Mutating an antibody Fv against an XRE family transcriptional regulator from Campylobacterales

Target: MNKKINNLSTDELYILIGKNVARLRSEANLSQLELSLEMGNKSPSLVSAAELYANKRKFNIAQLHKIAKILDIDISEFFKEL

Starting Fv, with heavy (HC) and light (LC) chains each numbered sequentially: VH: QVQLVQSGAEVKKPGSSVKVSCKASGGRYSNLAISWVRQAPGQGLEWMGWIVTLTGMPNYAQKFQGRVIITADESSNTAYMELNSLKSEDTAVYYCAKRLKRRRRGGRVIRYNQFGIWGQGTMVTVSS VL: DIVLTQTPLSLPVSLGDQASISCRSSQSLVNPRAEQRFHWYLQKPGQSPKLLIYKVSERFSGVPDRFSGSGSGTDFTLKISRVEAEDLGVYFCSQGTEALAVTFGAGTKLELK

Predicted starting complex, target first:
Amino acid sequence: MNKKINNLSTDELYILIGKNVARLRSEANLSQLELSLEMGNKSPSLVSAAELYANKRKFNIAQLHKIAKILDIDISEFFKEL
Amino acid sequence: QVQLVQSGAEVKKPGSSVKVSCKASGGRYSNLAISWVRQAPGQGLEWMGWIVTLTGMPNYAQKFQGRVIITADESSNTAYMELNSLKSEDTAVYYCAKRLKRRRRGGRVIRYNQFGIWGQGTMVTVSS
Amino acid sequence: DIVLTQTPLSLPVSLGDQASISCRSSQSLVNPRAEQRFHWYLQKPGQSPKLLIYKVSERFSGVPDRFSGSGSGTDFTLKISRVEAEDLGVYFCSQGTEALAVTFGAGTKLELK
Repeated sequence: MNKKINNLSTDELYILIGKNVARLRSEANLSQLELSLEMGNKSPSLVSAAELYANKRKFNIAQLHKIAKILDIDISEFFKEL
Repeated sequence: QVQLVQSGAEVKKPGSSVKVSCKASGGRYSNLAISWVRQAPGQGLEWMGWIVTLTGMPNYAQKFQGRVIITADESSNTAYMELNSLKSEDTAVYYCAKRLKRRRRGGRVIRYNQFGIWGQGTMVTVSS
Repeated sequence: DIVLTQTPLSLPVSLGDQASISCRSSQSLVNPRAEQRFHWYLQKPGQSPKLLIYKVSERFSGVPDRFSGSGSGTDFTLKISRVEAEDLGVYFCSQGTEALAVTFGAGTKLELK
């Protein structure tokens, strides 16, 4: 793990995670709605807000684990520096 | 390498229900996307809905909303489609199909929503 | 829903002929993220449909190179350079641009004259 991530504030870390989800989802050719449906949601509202950290909306660990399974990636990918 | 094996043909009366099974084998099933597609005699293909086995949450085509129930049993690697209030117009072959996970370049999955694996089909005949 | 219109609905051929099947989409399938989610299936008599070509032009595993797909936006074409007996059956175009809106064309029956 890169120690530079530990220097981020919690808010900065959630922003990074959201940006990584958006990037990895787009690389998988999924819309926010499509990812949301695979997560068991009926609307894109969580994904759209959490990707941007809008109003401090964020992905929890269980959601990140589910997204990692959906995208067939290691959960650590959400923490990579951009 | 995933194979989809469906339950056998059924003859039903109008107003009854049918439940068709689709068993996945030969691969890991925990995050499969299984769709149901039907084909009336001499007609084209009609997509009915899907389920993601990871969450067990179905999504339905608008035409079938309220009449179809799609479920999955992760422990048996089996998806089910139940169609209620059967009419003669529901006479068709019912297929399950699996969405392929890509083409992979650099090891990442890309979604194109193509059905690369199909079950053998289940004939459902609705007659009085 | 996105409507796919196939032409012709019936295509009588002799073995060895070239064949061309068209599919028109009611909406553009241009995809800002990746290749278009447009596919072709073949259903031989008494069989399940089988994937033939996906993302417009990519042949699925085991599909001979006499099959080619092309097109973009609203207009797509499947071509068979030399029809063989195993190619007879019904061809369906399909699109999966949105998660809840997979649709199929009505089919084109490739049959002997």

Every structure and binding outcome here was computed, and nothing was measured.

1. After HC L54F, the binder showed a predicted gain in affinity over the starting design. Like the leucine, this CDR-H2 phenylalanine packed on target Lys66, Lys69 and Ile70, and HC Asn31 now also met Lys69. The broader ring probably covered the isoleucine and the lysines' hydrocarbon stems better. This mutant became the baseline.

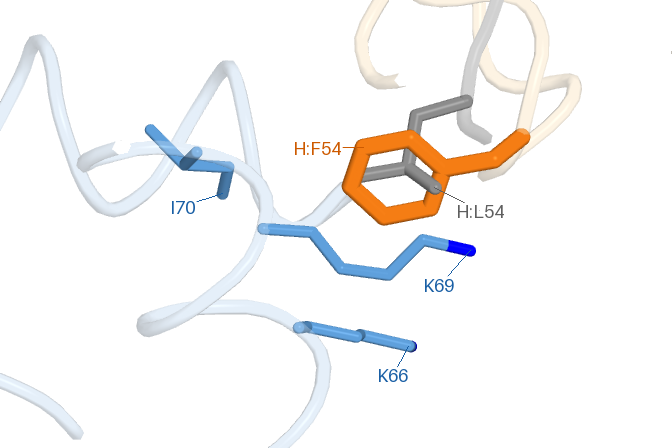
HC L54F beside target Lys66, Lys69 and Ile70, with the old side chain gray, the new one orange and target residues blue. Each close-up shows one of several predicted models, with close polar atoms joined by dashes; a bond that most other predictions lack is treated as absent in the text.

2. The binder bearing HC P58T was predicted to stick far worse than the baseline. Neither residue at this CDR-H2 site made steady target contact, and neighboring HC Thr55 and Met57 actually gained contacts, so the interface offered no explanation. Proline's rigid backbone may have helped shape the loop.

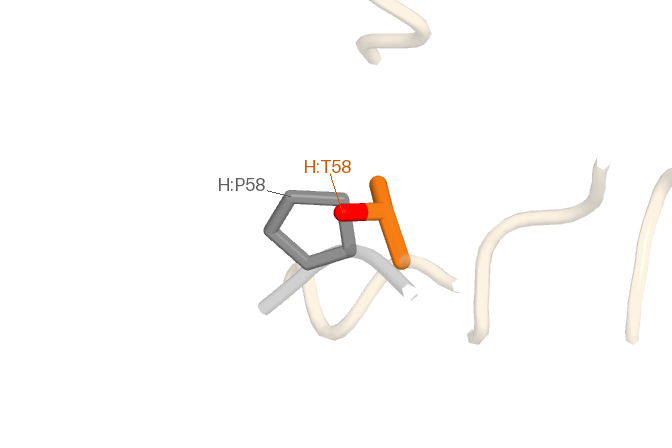
HC P58T, with no target residue close enough to draw.

3. LC E98D brought essentially no predicted change from the baseline. The CDR-L3 glutamate only grazed target Glu34, and the shorter aspartate had no steady contact. Keeping the charge while giving up so little probably made the swap tolerable. It was not kept.

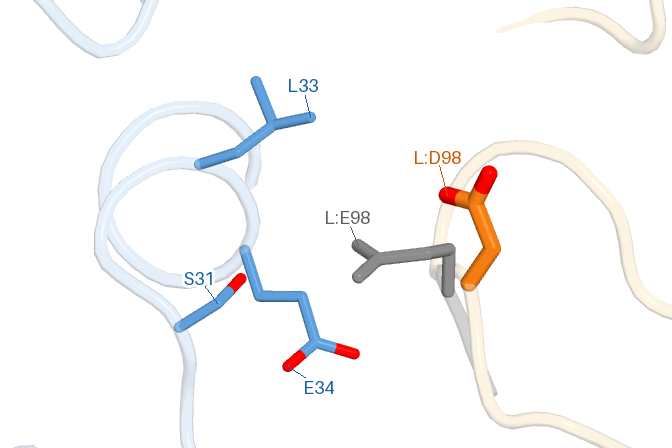
LC E98D with target Ser31, Leu33 and Glu34.

4. After LC R37S, predicted affinity fell below the baseline. The CDR-L1 arginine had hydrogen-bonded to the backbone of target Asn29 and formed a salt bridge with Glu34. Serine, short and neutral, did neither. LC Arg33 picked up hydrogen bonds to Asn29, apparently not enough to compensate.

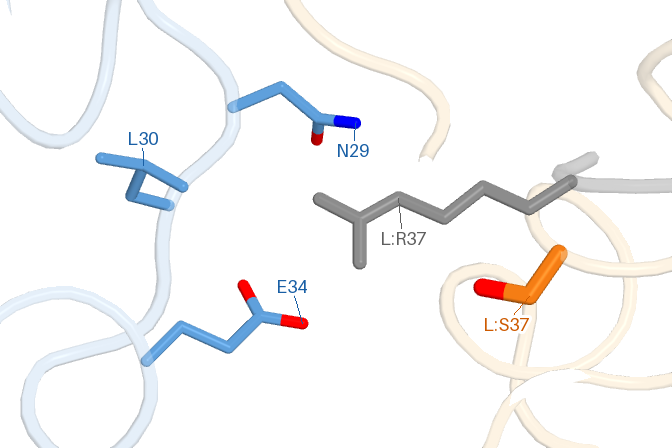
LC R37S with target Asn29, Leu30 and Glu34.

5. With LC G96I, the binder was predicted to hold the target far better than the baseline. The CDR-L3 glycine had brushed target Glu34, while isoleucine made no steady contact. Elsewhere, LC Arg33 gained packing on target Asn29 and Ser31, and HC Ser30 replaced HC Asn31 in bonding to the target Lys69 backbone. The benefit was presumably indirect, perhaps from stiffening the loop or filling space within the Fv. The baseline became HC L54F + LC G96I.

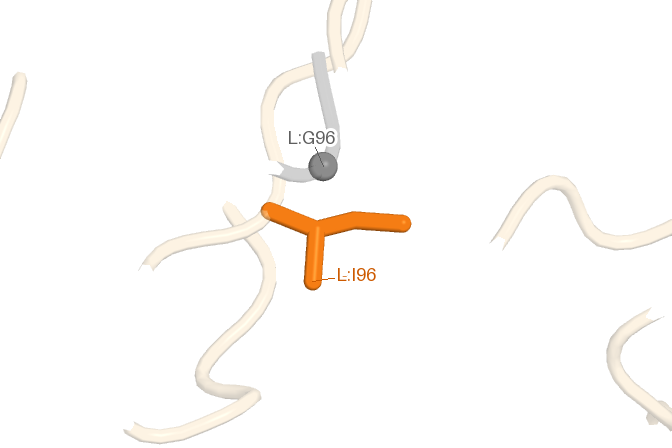
LC G96I, with no target residue near enough to show.

6. LC L100F left predicted binding about level with the baseline. The CDR-L3 leucine packed on target Glu34 and Leu37, and phenylalanine extended that to Glu38. Either hydrophobic side chain seemed adequate for this patch, and the leucine stayed.

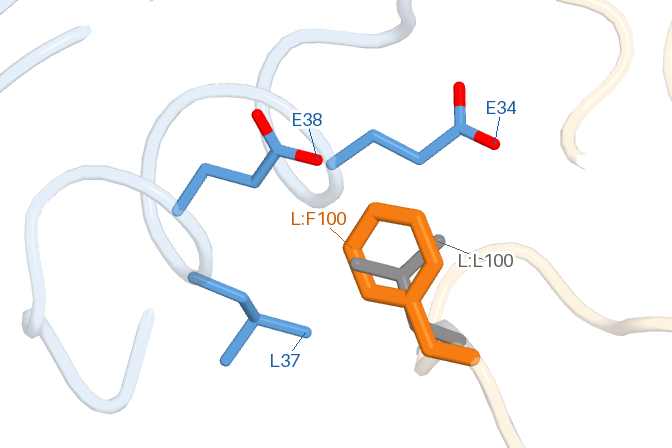
LC L100F with target Glu34, Leu37 and Glu38.

7. After HC P58T, now on the double mutant, the binder showed a large predicted loss relative to the baseline. Again the site made no steady target contact. HC Thr55 and Met57 gained the same contacts as before, while HC Trp50 lost target Glu38 and Thr55 lost Gly40. That fit the idea that the proline positioned CDR-H2.

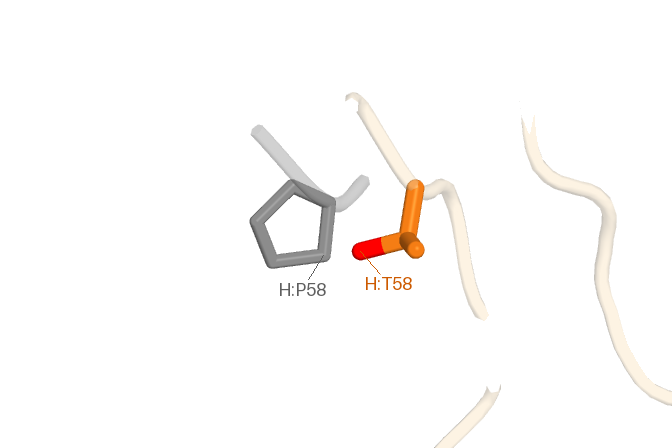
HC P58T on the double mutant, with no target residue in drawing range.

8. The LC A99G mutant was expected to bind about as well as the baseline. Alanine and glycine both only skimmed target Leu33 and Leu37, so this CDR-L3 methyl group probably contributed little. The alanine was retained.

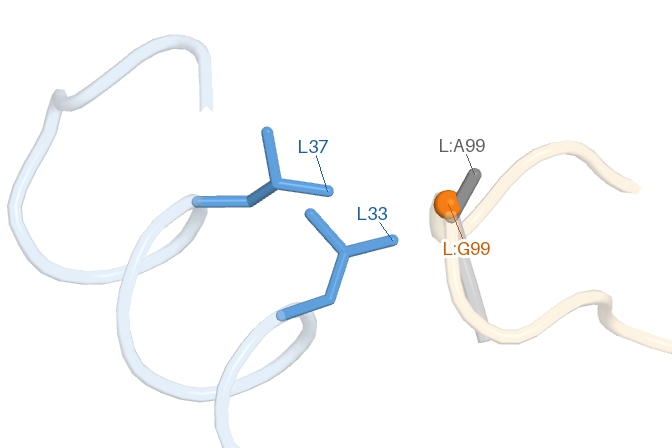
LC A99G with target Leu33 and Leu37.

9. HC G106L made no real difference to predicted affinity against the baseline. Neither residue at this CDR-H3 position had a steady target contact, so the added hydrophobic group seemed to find nothing to bind. It was not carried forward.

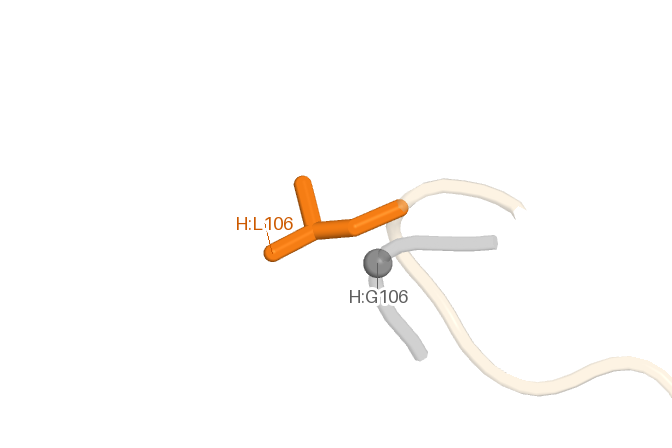
HC G106L, with no target residue close enough to appear.

10. After HC R111I, the modelled affinity dropped relative to the baseline. Isoleucine preserved this CDR-H3 residue's main-chain hydrogen bonds to target Ala28 and Asn29 and its packing on Leu30. It could not keep the salt bridge to Glu38, and HC Val52 also lost contact with that glutamate. Something specific to the arginine side chain seemed to matter.

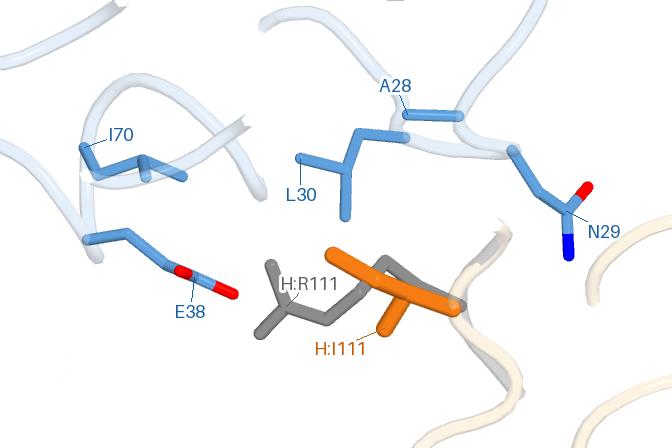
HC R111I with target Ala28, Asn29, Leu30, Glu38 and Ile70.

11. The binder carrying HC V52H was predicted to stick less well than the baseline. Valine packed on target Glu38, and histidine did too while adding a hydrogen bond. However, nearby HC Thr55 lost its packing on target Met39 and Gly40. The larger ring may have displaced CDR-H2 at a cost that outweighed the new bond.

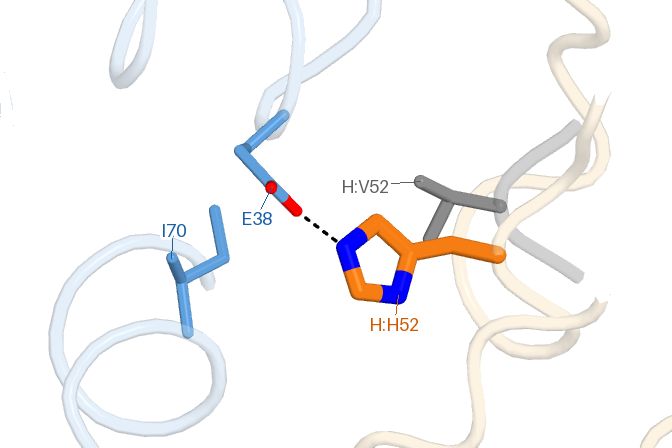
HC V52H with target Glu38 and Ile70.

12. HC W50N was a large predicted regression from the baseline. The CDR-H2 tryptophan had lain against target Leu37 and Glu38, whereas asparagine reached neither, and HC Phe54 lost target Lys69 as well. A small polar group probably could not replace the indole's broad packing surface.

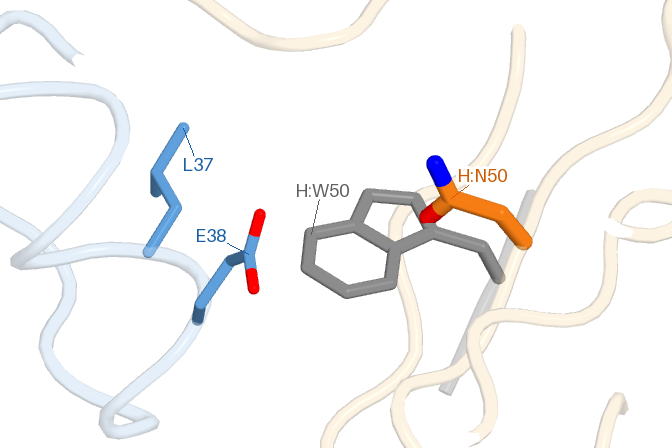
HC W50N with target Leu37 and Glu38.

13. After LC E98F, computed affinity fell far below the baseline. The glutamate now packed on target Ser31, while phenylalanine merely grazed Leu33. Since aspartate had been tolerated earlier without steady contact, the lost packing seemed an incomplete explanation. This site may need an acidic residue, or may accommodate a bulky ring poorly.

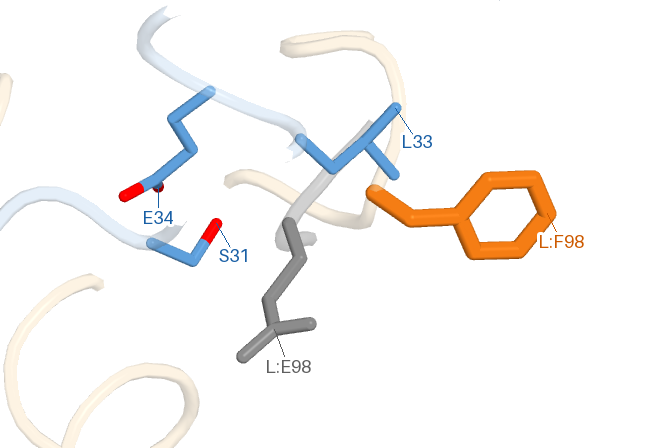
LC E98F with target Ser31, Leu33 and Glu34.

14. The LC R37K mutant was expected to bind worse than the baseline. Lysine kept the salt bridge to target Glu34 but lost the hydrogen bond to the Asn29 backbone, and LC Arg33 came off Asn29 and Ser31. Together with the serine result, this suggested that arginine's branched guanidinium mattered because it could engage both partners.

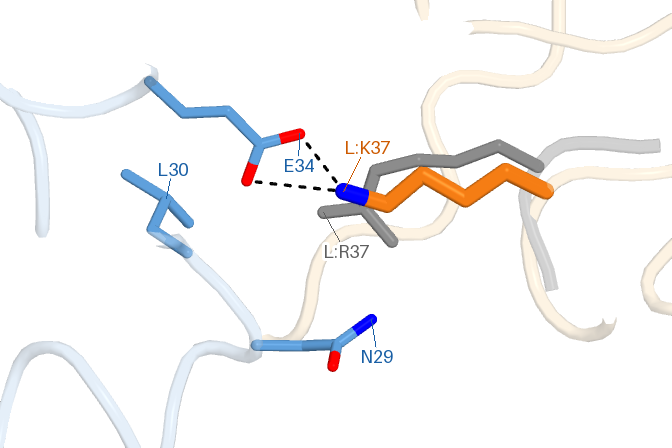
LC R37K with target Asn29, Leu30 and Glu34.

15. HC T55S gave much the same predicted binding as the baseline. Serine, lacking threonine's methyl group, loosened the CDR-H2 packing on target Met39 and Gly40. HC Phe54 gained contact with Met39, which may have offset that. The threonine stayed.

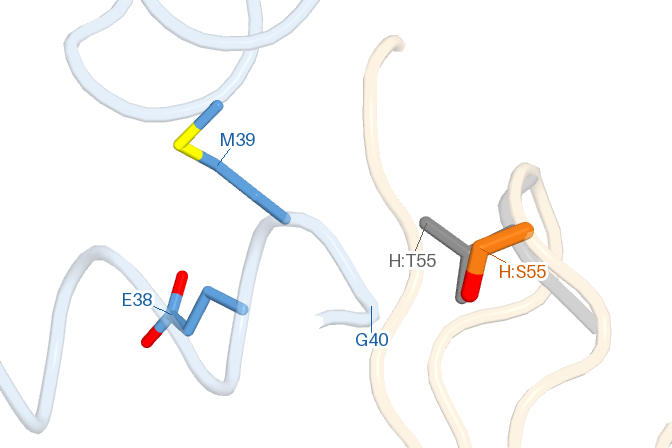
HC T55S with target Glu38, Met39 and Gly40.

16. After HC Y112L, the binder showed a steep predicted loss against the baseline. The CDR-H3 tyrosine had only brushed target Asn29, and leucine had no steady contact. Yet HC Asn113 lost its hydrogen bond to target Glu34, and LC Arg33 and Gln36 both lost Asn29. The tyrosine may have braced CDR-H3 and CDR-L1 in their binding positions.

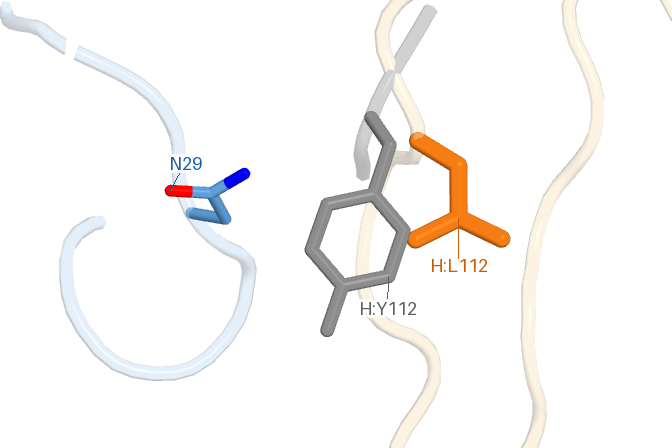
HC Y112L with target Asn29.

17. With HC R111K, the binder was predicted to stick far worse than the baseline. Lysine kept the main-chain bonds, the packing on target Leu30 and the Glu38 salt bridge, and added packing on Glu38 and Ile70 plus a hydrogen bond to the Ile70 backbone. These contacts did not explain why it fared worse than even isoleucine. Positive charge alone was evidently insufficient, and arginine's shape may have mattered.

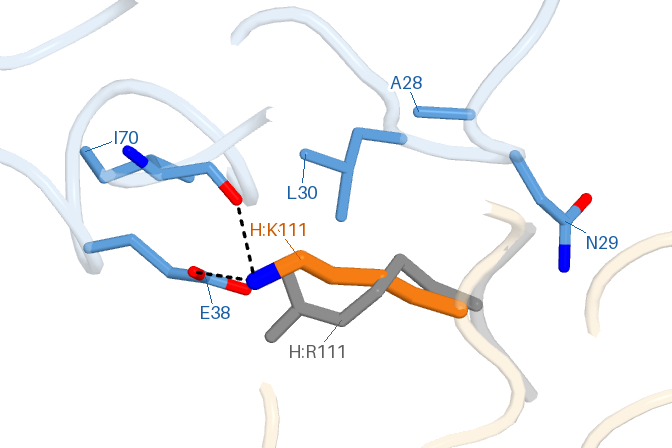
HC R111K with target Ala28, Asn29, Leu30, Glu38 and Ile70.

The best design overall was HC L54F + LC G96I, with a confidently modelled interface and far better predicted binding than the start: VH: QVQLVQSGAEVKKPGSSVKVSCKASGGRYSNLAISWVRQAPGQGLEWMGWIVTFTGMPNYAQKFQGRVIITADESSNTAYMELNSLKSEDTAVYYCAKRLKRRRRGGRVIRYNQFGIWGQGTMVTVSS VL: DIVLTQTPLSLPVSLGDQASISCRSSQSLVNPRAEQRFHWYLQKPGQSPKLLIYKVSERFSGVPDRFSGSGSGTDFTLKISRVEAEDLGVYFCSQITEALAVTFGAGTKLELK

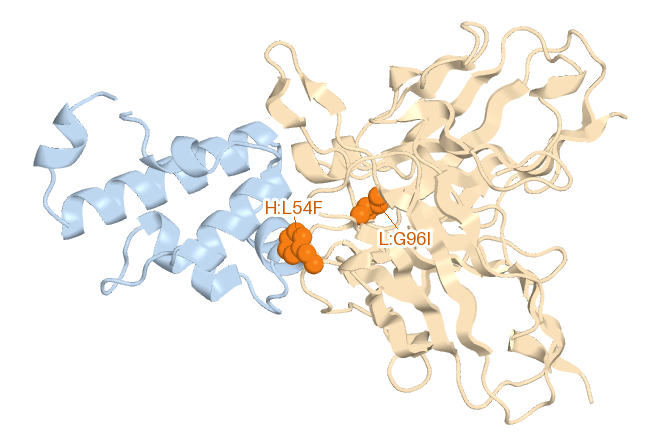
The final complex, with the target pale blue, the binder pale orange and the mutated side chains as orange spheres.

For this target, the predictions favored arginine at HC 111 and LC 37, each linking the target's Asn29 loop region to an acidic helix residue, Glu38 and Glu34 respectively. They favored large hydrophobic side chains alongside: tryptophan at HC 50 over target Leu37 and Glu38, phenylalanine at HC 54 over Lys66, Lys69 and Ile70, and leucine or phenylalanine at LC 100. HC Arg99, Arg103 and Arg108 also formed salt bridges with the target, though none was tested.

Residues with little or no target contact mattered too. The models favored isoleucine at LC 96, proline at HC 58, tyrosine at HC 112 and an acidic residue at LC 98, while the swaps at HC 55, HC 106 and LC 99 were tolerated. They argued against replacing either tested arginine, even with lysine, against histidine for the compact HC Val52, and against asparagine at HC 50 or phenylalanine at LC 98. Extra contacts alone did not reliably improve predicted binding.